# Design review: a minibinder against bacterial alkylhydroperoxidase

Target, bacterial alkylhydroperoxidase: MYGAMANEPALYEGYATTYSLFRAECGFTPVEQEVILLVISRGNACDYCMAAHSFVADKMSKVPPEITDAIRDGRPIADAKIQALATFTKIMFDTRGRPSEAGVQEFLATGYSEKNILGIILAIGLKTFSNYANHVFHTPIDAVFASRVWKAP

Starting binder: LREFLEFVLRILKVMADEMEDEEEKEAFRKLIKSVEEILNSGDDESFTEDIKEIQELLSKRGILFLI

The predicted pose of the binder on its target:
């Protein structure tokens, strides 16, 4: 059962394009990019993407494992600015884009911008494409990700 | 699209380095070579057709959902 995204070229093109733009144009560091993607994938309960992005965080983006593990487990992150990013990403995800005005101002006060908020929206969109496709088609977790398998609580 | 495949290529190389199973590692090396050949071609028409083939191979391994 391989309902891979490539079987619908329009979805694949949308995903590949938005993914590339998120990585290159939204003004987030590699660490911040992984935090956003992990928070969203955890919110969607996507076991494939949690394993895969944990691997990318560890091996490519060099995210400190304590940050990755905190997100995976739903625990606080010690770095205050990274915690603010994870919190606001979760608020945007959980509320379906309806954060409180105070919540927006608190996020901006940490040094992030309105452009960064729009980048988080882009990330939520692109992870909807991949998390949902992985869910409905039961994408198997690659053996190389075995040490980072995650089960939704 | 080219930028997406460049990122995918970096991920594939890291995955291959982390693999213990020699058969899987060799399969990834072949995939990496195919992606590299496409990225190095520079021809947009050939690029489009090669991309469809690479998308199919990546989809079978779930890698497209990784990114």
């Amino acid at each position: 059962m391989y309902g891979a995204m490539a079987n619908e070229p329009a979805l694949y093109e949308g995903y590949a394009t938005t993914y590339s733009l998120f990585r290159a144009e939204c003004g987030f560091t590699p660490v911040e990019q992984e935090v956003i993607l992990l928070v969203i994938s955890r919110g969607n309960a996507c076991d494939y993407c949690m394993a895969a992005h944990s691997f990318v965080a560890d091996k490519m983006s060099k995210v400190p494992p304590e940050i990755t593990d905190a997100i995976r487990d739903g625990r606080p992150i010690a770095d205050a600015k990274i915690q603010a990013l994870a919190t606001f990403t979760k608020i945007m995800f959980d509320t379906r884009g309806r954060p409180s005005e105070a919540g927006v101002q608190e996020f901006l006060a940490t040094g992030y911008s309105e452009k960064n908020i729009l980048g988080i929206i882009l990330a939520i969109g692109l992870k909807t494409f991949s998390n949902y496709a992985n869910h409905v088609f039961h994408t198997p977790i690659d053996a190389v990700f075995a040490s980072r398998v995650w089960k939704a609580p | 699209l080219r930028e997406f495949l460049e990122f995918v290529l970096r991920i594939l190389k890291v995955m291959a380095d982390e693999m213990e199973d020699e058969e899987e590692k060799e399969a990834f090396r072949k995939l990496i070579k195919s992606v590299e050949e496409i990225l190095n071609s520079g021809d947009d028409e050939s690029f489009t057709e090669d991309i469809k083939e690479i998308q199919e191979l990546l989809s079978k391994r779930g890698i497209l959902f990784l990114i």

All structures and effects on binding described here are computed predictions, not measurements.

## Round 1: p.Glu3Thr, p.Phe4Leu, p.Ile11Val

These mutations rank worse than the starting design, which remains the incumbent. In the binder's first helix, Phe4 lies against target Tyr12, Tyr15, Ala16 and Tyr19, Ile11 meets target Val56 and Met60, and Glu3 grazes target Ser20. The variant cannot be placed reliably, but shrinking two hydrophobic side chains plausibly leaves this surface underfilled.

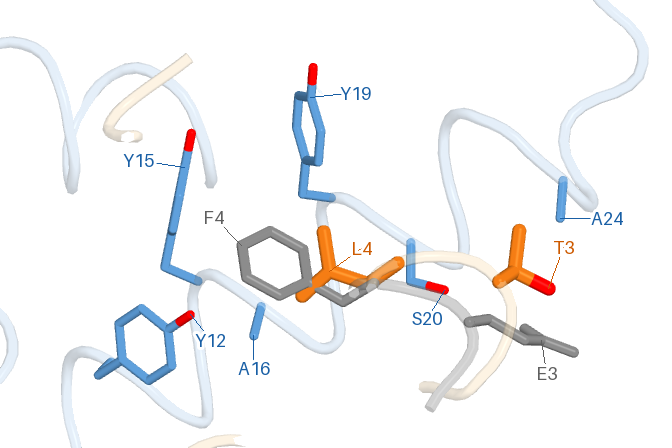
Binder p.Phe4Leu and p.Glu3Thr (old side chains gray, new orange) with target Tyr12, Tyr15, Tyr19 and Ser20 (blue). Throughout, dashed lines are the polar contacts of just the one model drawn; some don't hold up in repeat predictions, and the text doesn't count them.

## Round 2: p.Leu1Ile, p.Phe4Asn, p.Met15Gln

Predicted binding is reduced, and no dependable pose emerges. Binder Leu1 only brushes the target, whereas Phe4 occupies the tyrosine patch and Met15 rests on target Phe55, Asp142, Val144 and Phe145. Polar amides probably suit these largely hydrophobic sites poorly, although neither change is tested alone.

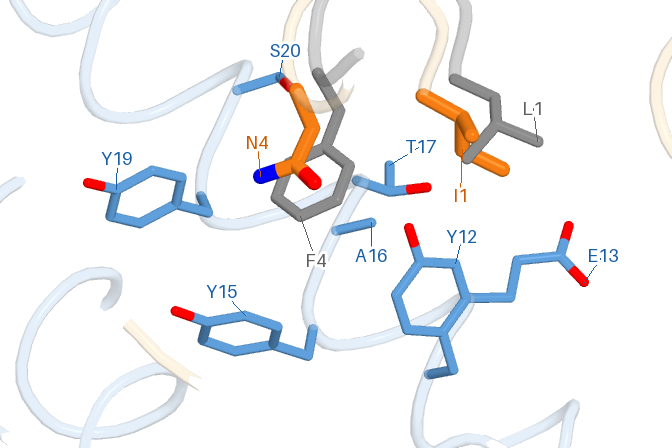
Binder p.Phe4Asn and p.Leu1Ile with target Tyr12, Ala16 and Tyr19.

## Round 3: p.Glu3Asp, p.Val14Ala, p.Lys60Pro

This set is predicted to be harmless, and the incumbent stays. The smaller binder Ala14 loses target Lys59 but keeps target Phe55 and Met60, so a methyl group appears sufficient here. Binder position 3 still skims target Ser20, and position 60, in the third helix, makes no lasting contact either way.

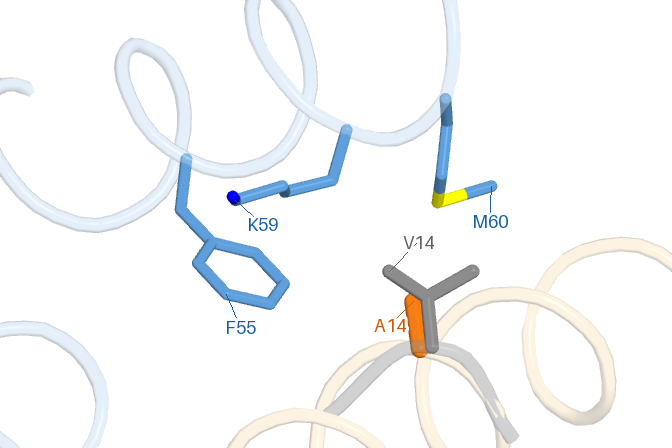
Binder p.Val14Ala with target Phe55, Lys59 and Met60.

## Round 4: p.Phe4Leu, p.Glu56Ala, p.Phe65Met

The combination is predicted to destabilize the complex. Binder Leu4 keeps target Ala16 and Tyr19 but loses Tyr12 and Tyr15. In the binder's tail, Phe65 nestles among target residues including Met5, Tyr48 and Asn134, while Met65 makes only glancing contact. Binder position 56 stays off the interface, so lost ring packing at either other site is the likely cost.

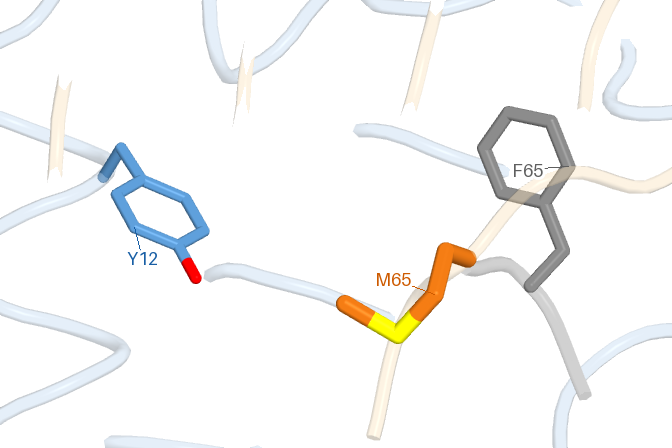
Binder p.Phe65Met with target Tyr12, the old binder overlaid on the new pose.

## Round 5: p.Met15Arg, p.Glu18Tyr, p.Lys60Ile

The variant ranks far worse and has no trustworthy placement. It removes the salt bridge from binder Glu18 to target Lys59 and puts a charge where binder Met15 meets the target's Phe55 and Phe145. Either change could unseat this end of the first helix.

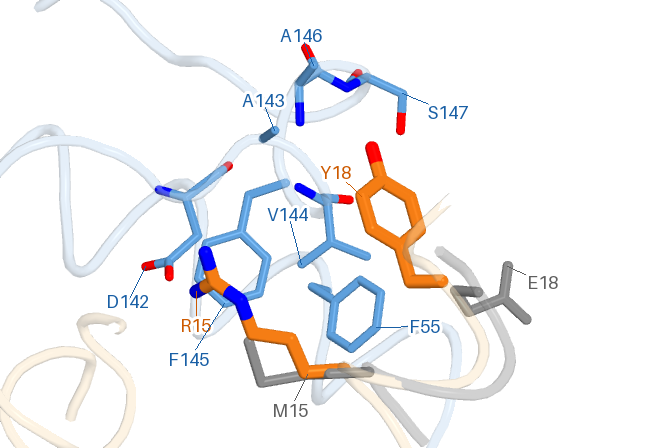
Binder p.Met15Arg and p.Glu18Tyr, overlaid on the earlier pose, with target Phe55, Asp142 and Phe145.

## Round 6: p.Leu1Met, p.Ile11Leu, p.Gln55Lys

Predicted binding is improved, and this variant becomes the incumbent. Binder Met1 reaches target Tyr12, Glu13 and Ala16, where leucine hardly engages. Binder Leu11 trades target Val56 for Phe55 while keeping Met60, and binder Lys55 retains target Tyr12 but loses Ala6. Methionine's longer reach may help, though the credit cannot be separated.

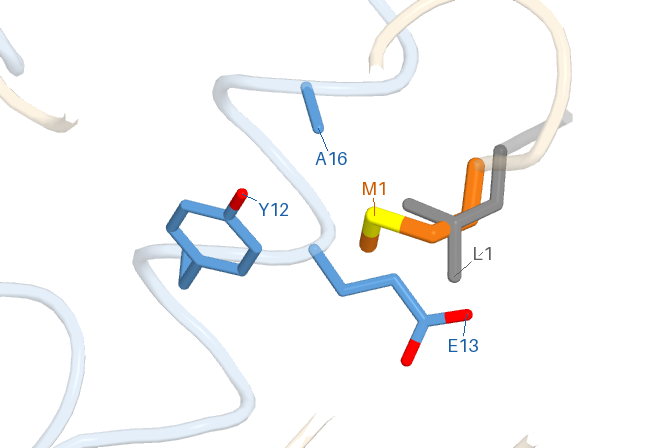
Binder p.Leu1Met with target Tyr12, Glu13 and Ala16.

## Round 7: p.Lys52Val, p.Leu64Gln, p.Phe65Ala

Predicted binding is essentially unchanged, and the mutations are not kept. Binder Ala65 gives up all the phenylalanine's contacts, including a backbone hydrogen bond to target Asn134. Binder Gln64 touches the target more lightly than leucine, and position 52 remains clear of it. The contacts do not explain why these losses cost so little.

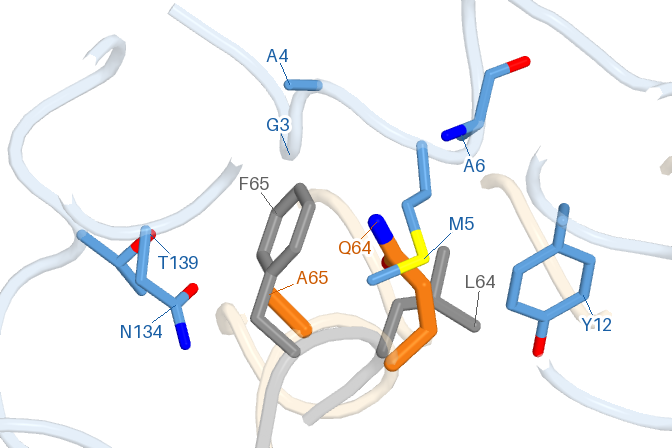
Binder p.Phe65Ala and p.Leu64Gln with target Met5, Tyr12 and Asn134.

## Round 8: p.Leu11Met, p.Lys55Phe, p.Ile67Tyr

Together these are predicted to be harmful. Yet binder Met11 adds target Val56 and Phe145, and binder Phe55 adds target Ala6. The binder's terminal Tyr67 gains backbone hydrogen bonds to target His53 and Lys127, while losing isoleucine's packing against target Tyr19. The mostly richer contacts offer no clear reason for the decline.

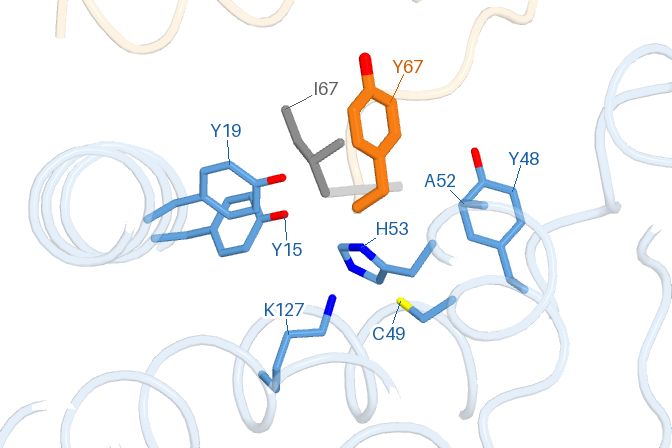
Binder p.Ile67Tyr with target Tyr15, Tyr19, His53 and Lys127.

## Round 9: p.Phe4Val, p.Phe65Tyr, p.Ile67Met

This set ranks worse. Binder Val4 meets only target Ser20, leaving the tyrosine patch, and binder Met1 loses its packing too. In the tail, Tyr65 hydrogen-bonds to the backbone of target Ala4 and Met5, and Met67 lies against target Tyr12 and Tyr19. These gains apparently cannot offset the loosened first helix.

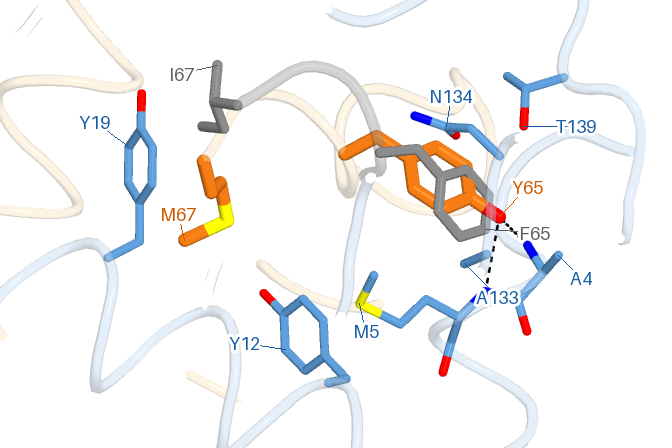
Binder p.Phe65Tyr and p.Ile67Met with target Ala4, Met5, Tyr12 and Tyr19.

## Round 10: p.Ile51Ala, p.Lys52Val, p.Leu66Asn

These mutations are predicted to stabilize the complex and are carried forward. Where binder Leu66 only skims the surface, Asn66 hydrogen-bonds to target Asn134 and the backbone of Gly3 and Met5, while its own backbone bonds to target Tyr48 and Asn134. The pose shifts, bringing binder Ala51 and Phe47 onto target Tyr12 and binder Val52 just within reach of target Ala6. The amide may secure the tail while the small alanine lets the third helix approach.

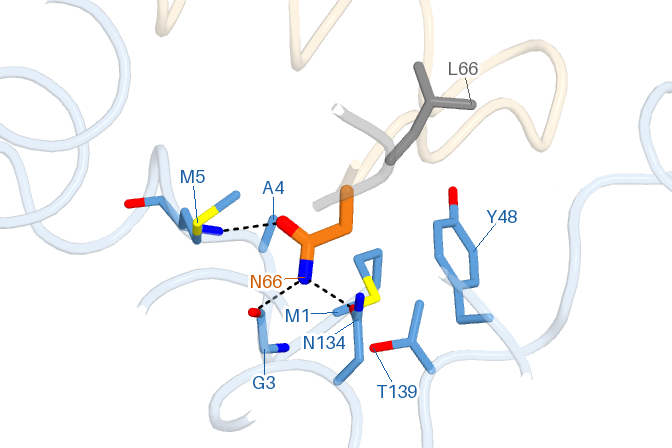
Binder p.Leu66Asn with target Gly3, Met5, Tyr48 and Asn134.

## Round 11: p.Glu3Asp, p.Phe7Leu, p.Glu18Leu

Predicted binding is sharply reduced. Binder Leu18 touches target Phe55 but cannot form the salt bridge to target Lys59. Binder Leu7 loses target Val56, and binder Val14 slips off target Lys59 and Met60. Since binder Asp3, now against target Ser20, is tolerated in round 3, suspicion falls on the missing charge or ring.

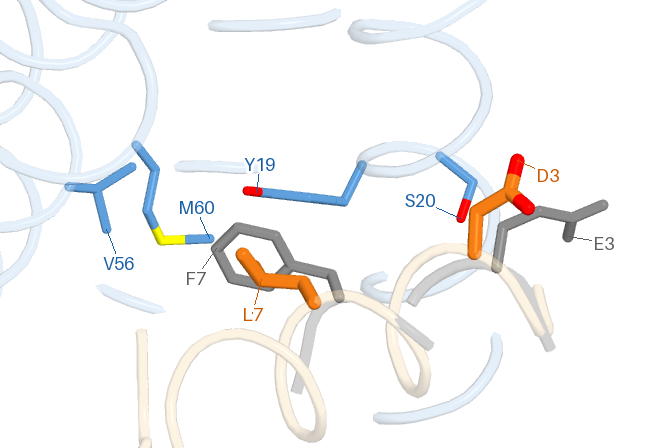
Binder p.Phe7Leu and p.Glu3Asp with target Tyr19, Ser20, Val56 and Met60.

## Round 12: p.Phe7Met, p.Met15Ile, p.Asn66Phe

The result ranks worse than the incumbent. Binder Phe66 keeps packing against target Tyr48 but makes none of asparagine's hydrogen bonds, a plausible source of the loss. Binder Met7 also leaves target Val56 and Met60, although binder Ile15 gains target Phe55. The pose moves, drawing binder Phe47 away from target Tyr12 and Glu13.

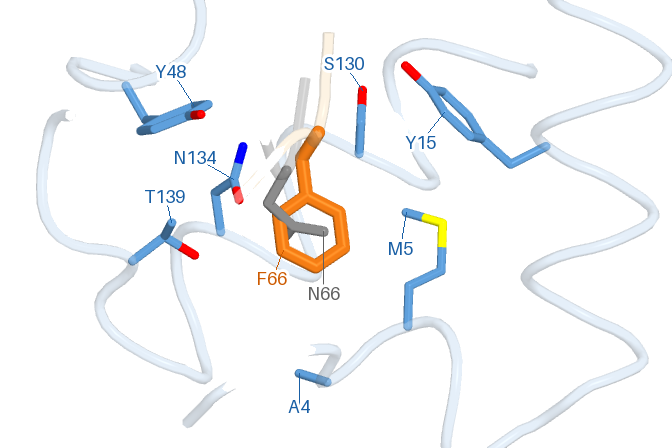
Binder p.Asn66Phe with target Met5, Tyr48 and Asn134.

## Round 13: p.Arg10Asn, p.Leu64Gln, p.Phe65Ala

This combination is predicted to be helpful and becomes the incumbent. Binder Gln64 keeps leucine's contacts with target Pro140 and Asp142 and adds Tyr2, Tyr48 and Thr139. Binder Ala65 preserves backbone hydrogen bonds to target Tyr48 and Asp142, which need no ring, and binder position 10 remains peripheral. Both tail mutations also appear in the neutral round 7, suggesting that their value depends on the shifted pose or the accompanying changes.

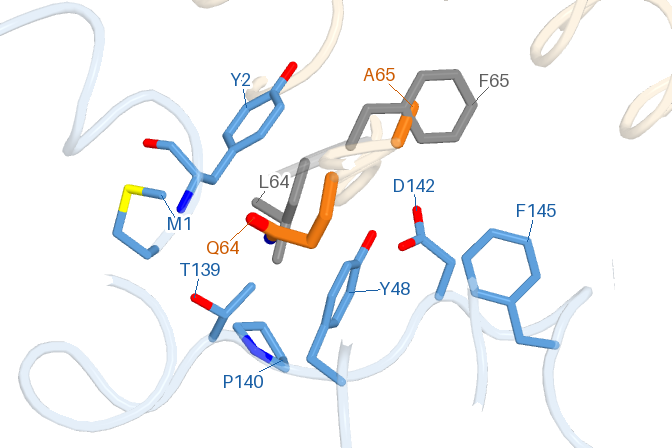
Binder p.Leu64Gln and p.Phe65Ala with target Tyr2, Tyr48, Pro140 and Asp142.

## Round 14: p.Glu18Lys, p.Leu58Gln, p.Asn66Tyr

The mutations are predicted to destabilize the complex greatly, leaving its geometry uncertain. Binder Lys18 would face the like charge of target Lys59, and Tyr66 removes the amide that bonds to target Asn134. Binder Leu58 has no persistent target contact, so any effect there is probably indirect.

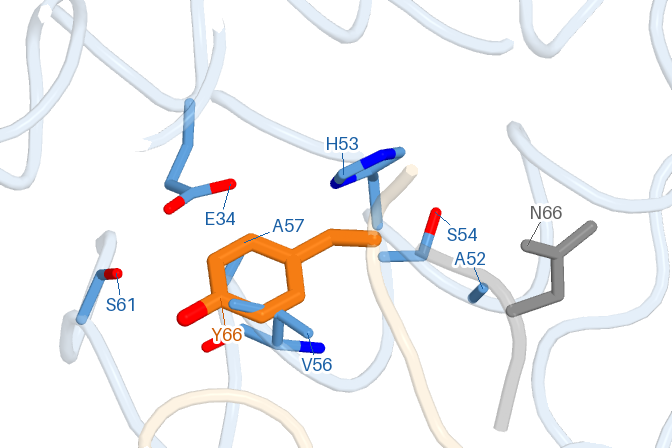
Binder p.Asn66Tyr, overlaid on the earlier pose, with target Ala52, His53 and Val56.

## Round 15: p.Ala27Val, p.Ser34Val, p.Glu56Lys

Predicted binding is reduced. Binder Lys56 gains a hydrogen bond to target Asn7, but third-helix contacts rearrange, and binder Phe47 loses target Tyr12 and Glu13. Both new valines sit off the interface in the second helix, where their branched side chains may weaken the fold.

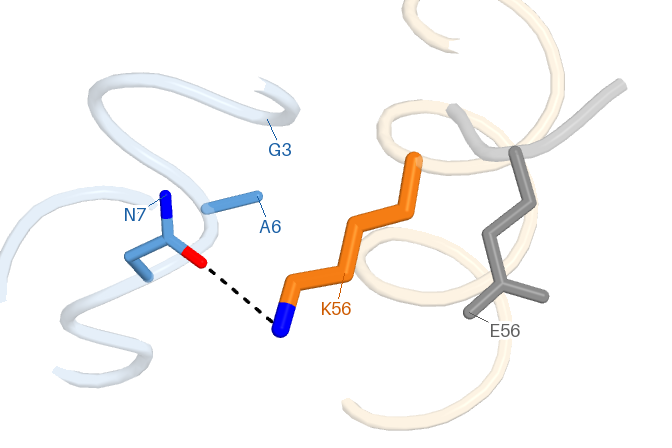
Binder p.Glu56Lys with target Gly3, Ala6 and Asn7.

## Round 16: p.Glu18Lys, p.Lys55Val, p.Ala65Met

This variant ranks far worse, with no credible docking. The charge facing target Lys59 is again reversed. Valine also shortens binder position 55, where lysine spans target Tyr2, Gly3 and Ala6, and binder Met65 may crowd the tail. Repulsion is a reasonable suspect but is not isolated.

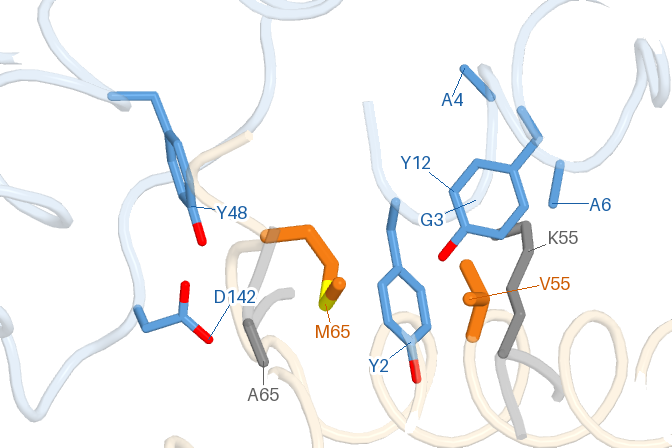
Binder p.Lys55Val and p.Ala65Met, overlaid on the earlier pose, with target Tyr2, Ala6, Tyr48 and Asp142.

## Round 17: p.Glu3Gln, p.Phe7Tyr, p.Ile67Tyr

The set is predicted to be very harmful. Binder Tyr7 adds a hydrogen bond to target Arg23, binder Tyr67 adds a backbone bond to target Ser130, and binder Gln3 stays marginal. Meanwhile, binder Phe47 loses target Tyr12, Glu13 and Ala16. That lost packing may outweigh the new polar contacts.

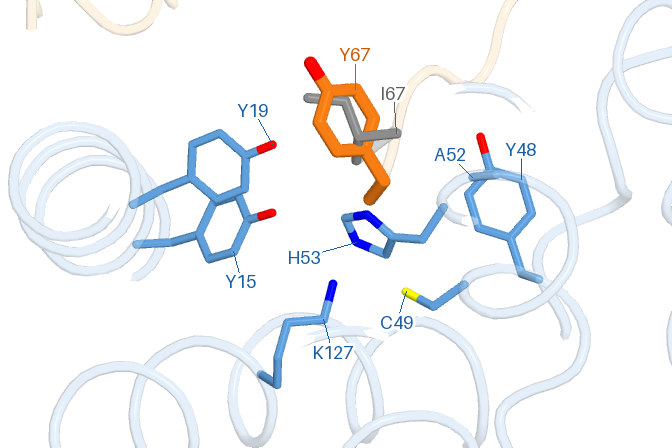
Binder p.Ile67Tyr with target Tyr15, Tyr19, His53 and Lys127.

## The final design and what the target wants

The best design comes from round 13 and ranks far better than the start. It carries p.Leu1Met, p.Arg10Asn, p.Ile11Leu, p.Ile51Ala, p.Lys52Val, p.Gln55Lys, p.Leu64Gln, p.Phe65Ala and p.Leu66Asn.

Final binder: MREFLEFVLNLLKVMADEMEDEEEKEAFRKLIKSVEEILNSGDDESFTEDAVEIKELLSKRGIQANI

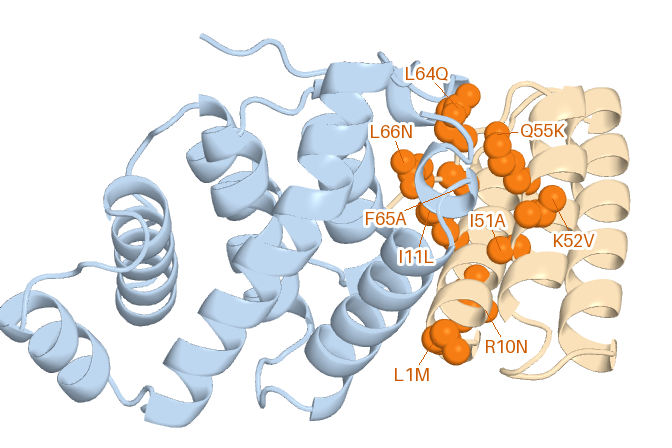
The final complex, with the target pale blue, the binder pale orange and side chains that differ from the start as orange spheres.

Because mutations always come in groups, preferences at single positions are inferences. The predictions favor a hydrophobic face on the binder's first helix: Phe4 against the target's tyrosine patch, Phe7 against target Tyr19 and Met60, and Leu11, Val14 and Met15 around target Phe55. They also favor an acidic binder residue 18 opposite target Lys59, since every variant replacing that glutamate ranks far worse.

In the final pose, the preferred third helix has a small Ala51 and an aromatic Phe47 resting on target Tyr12. The preferred tail has amides at 64 and 66, with backbone hydrogen bonds to target Tyr15, Tyr48, His53, Lys127 and Asp142. Alanine suffices at binder position 65.

On the binder, the predictions disfavor smaller residues at 4, polar or charged ones at 15, aromatic rings at 66 or 67, and new contacts gained while displacing Phe47.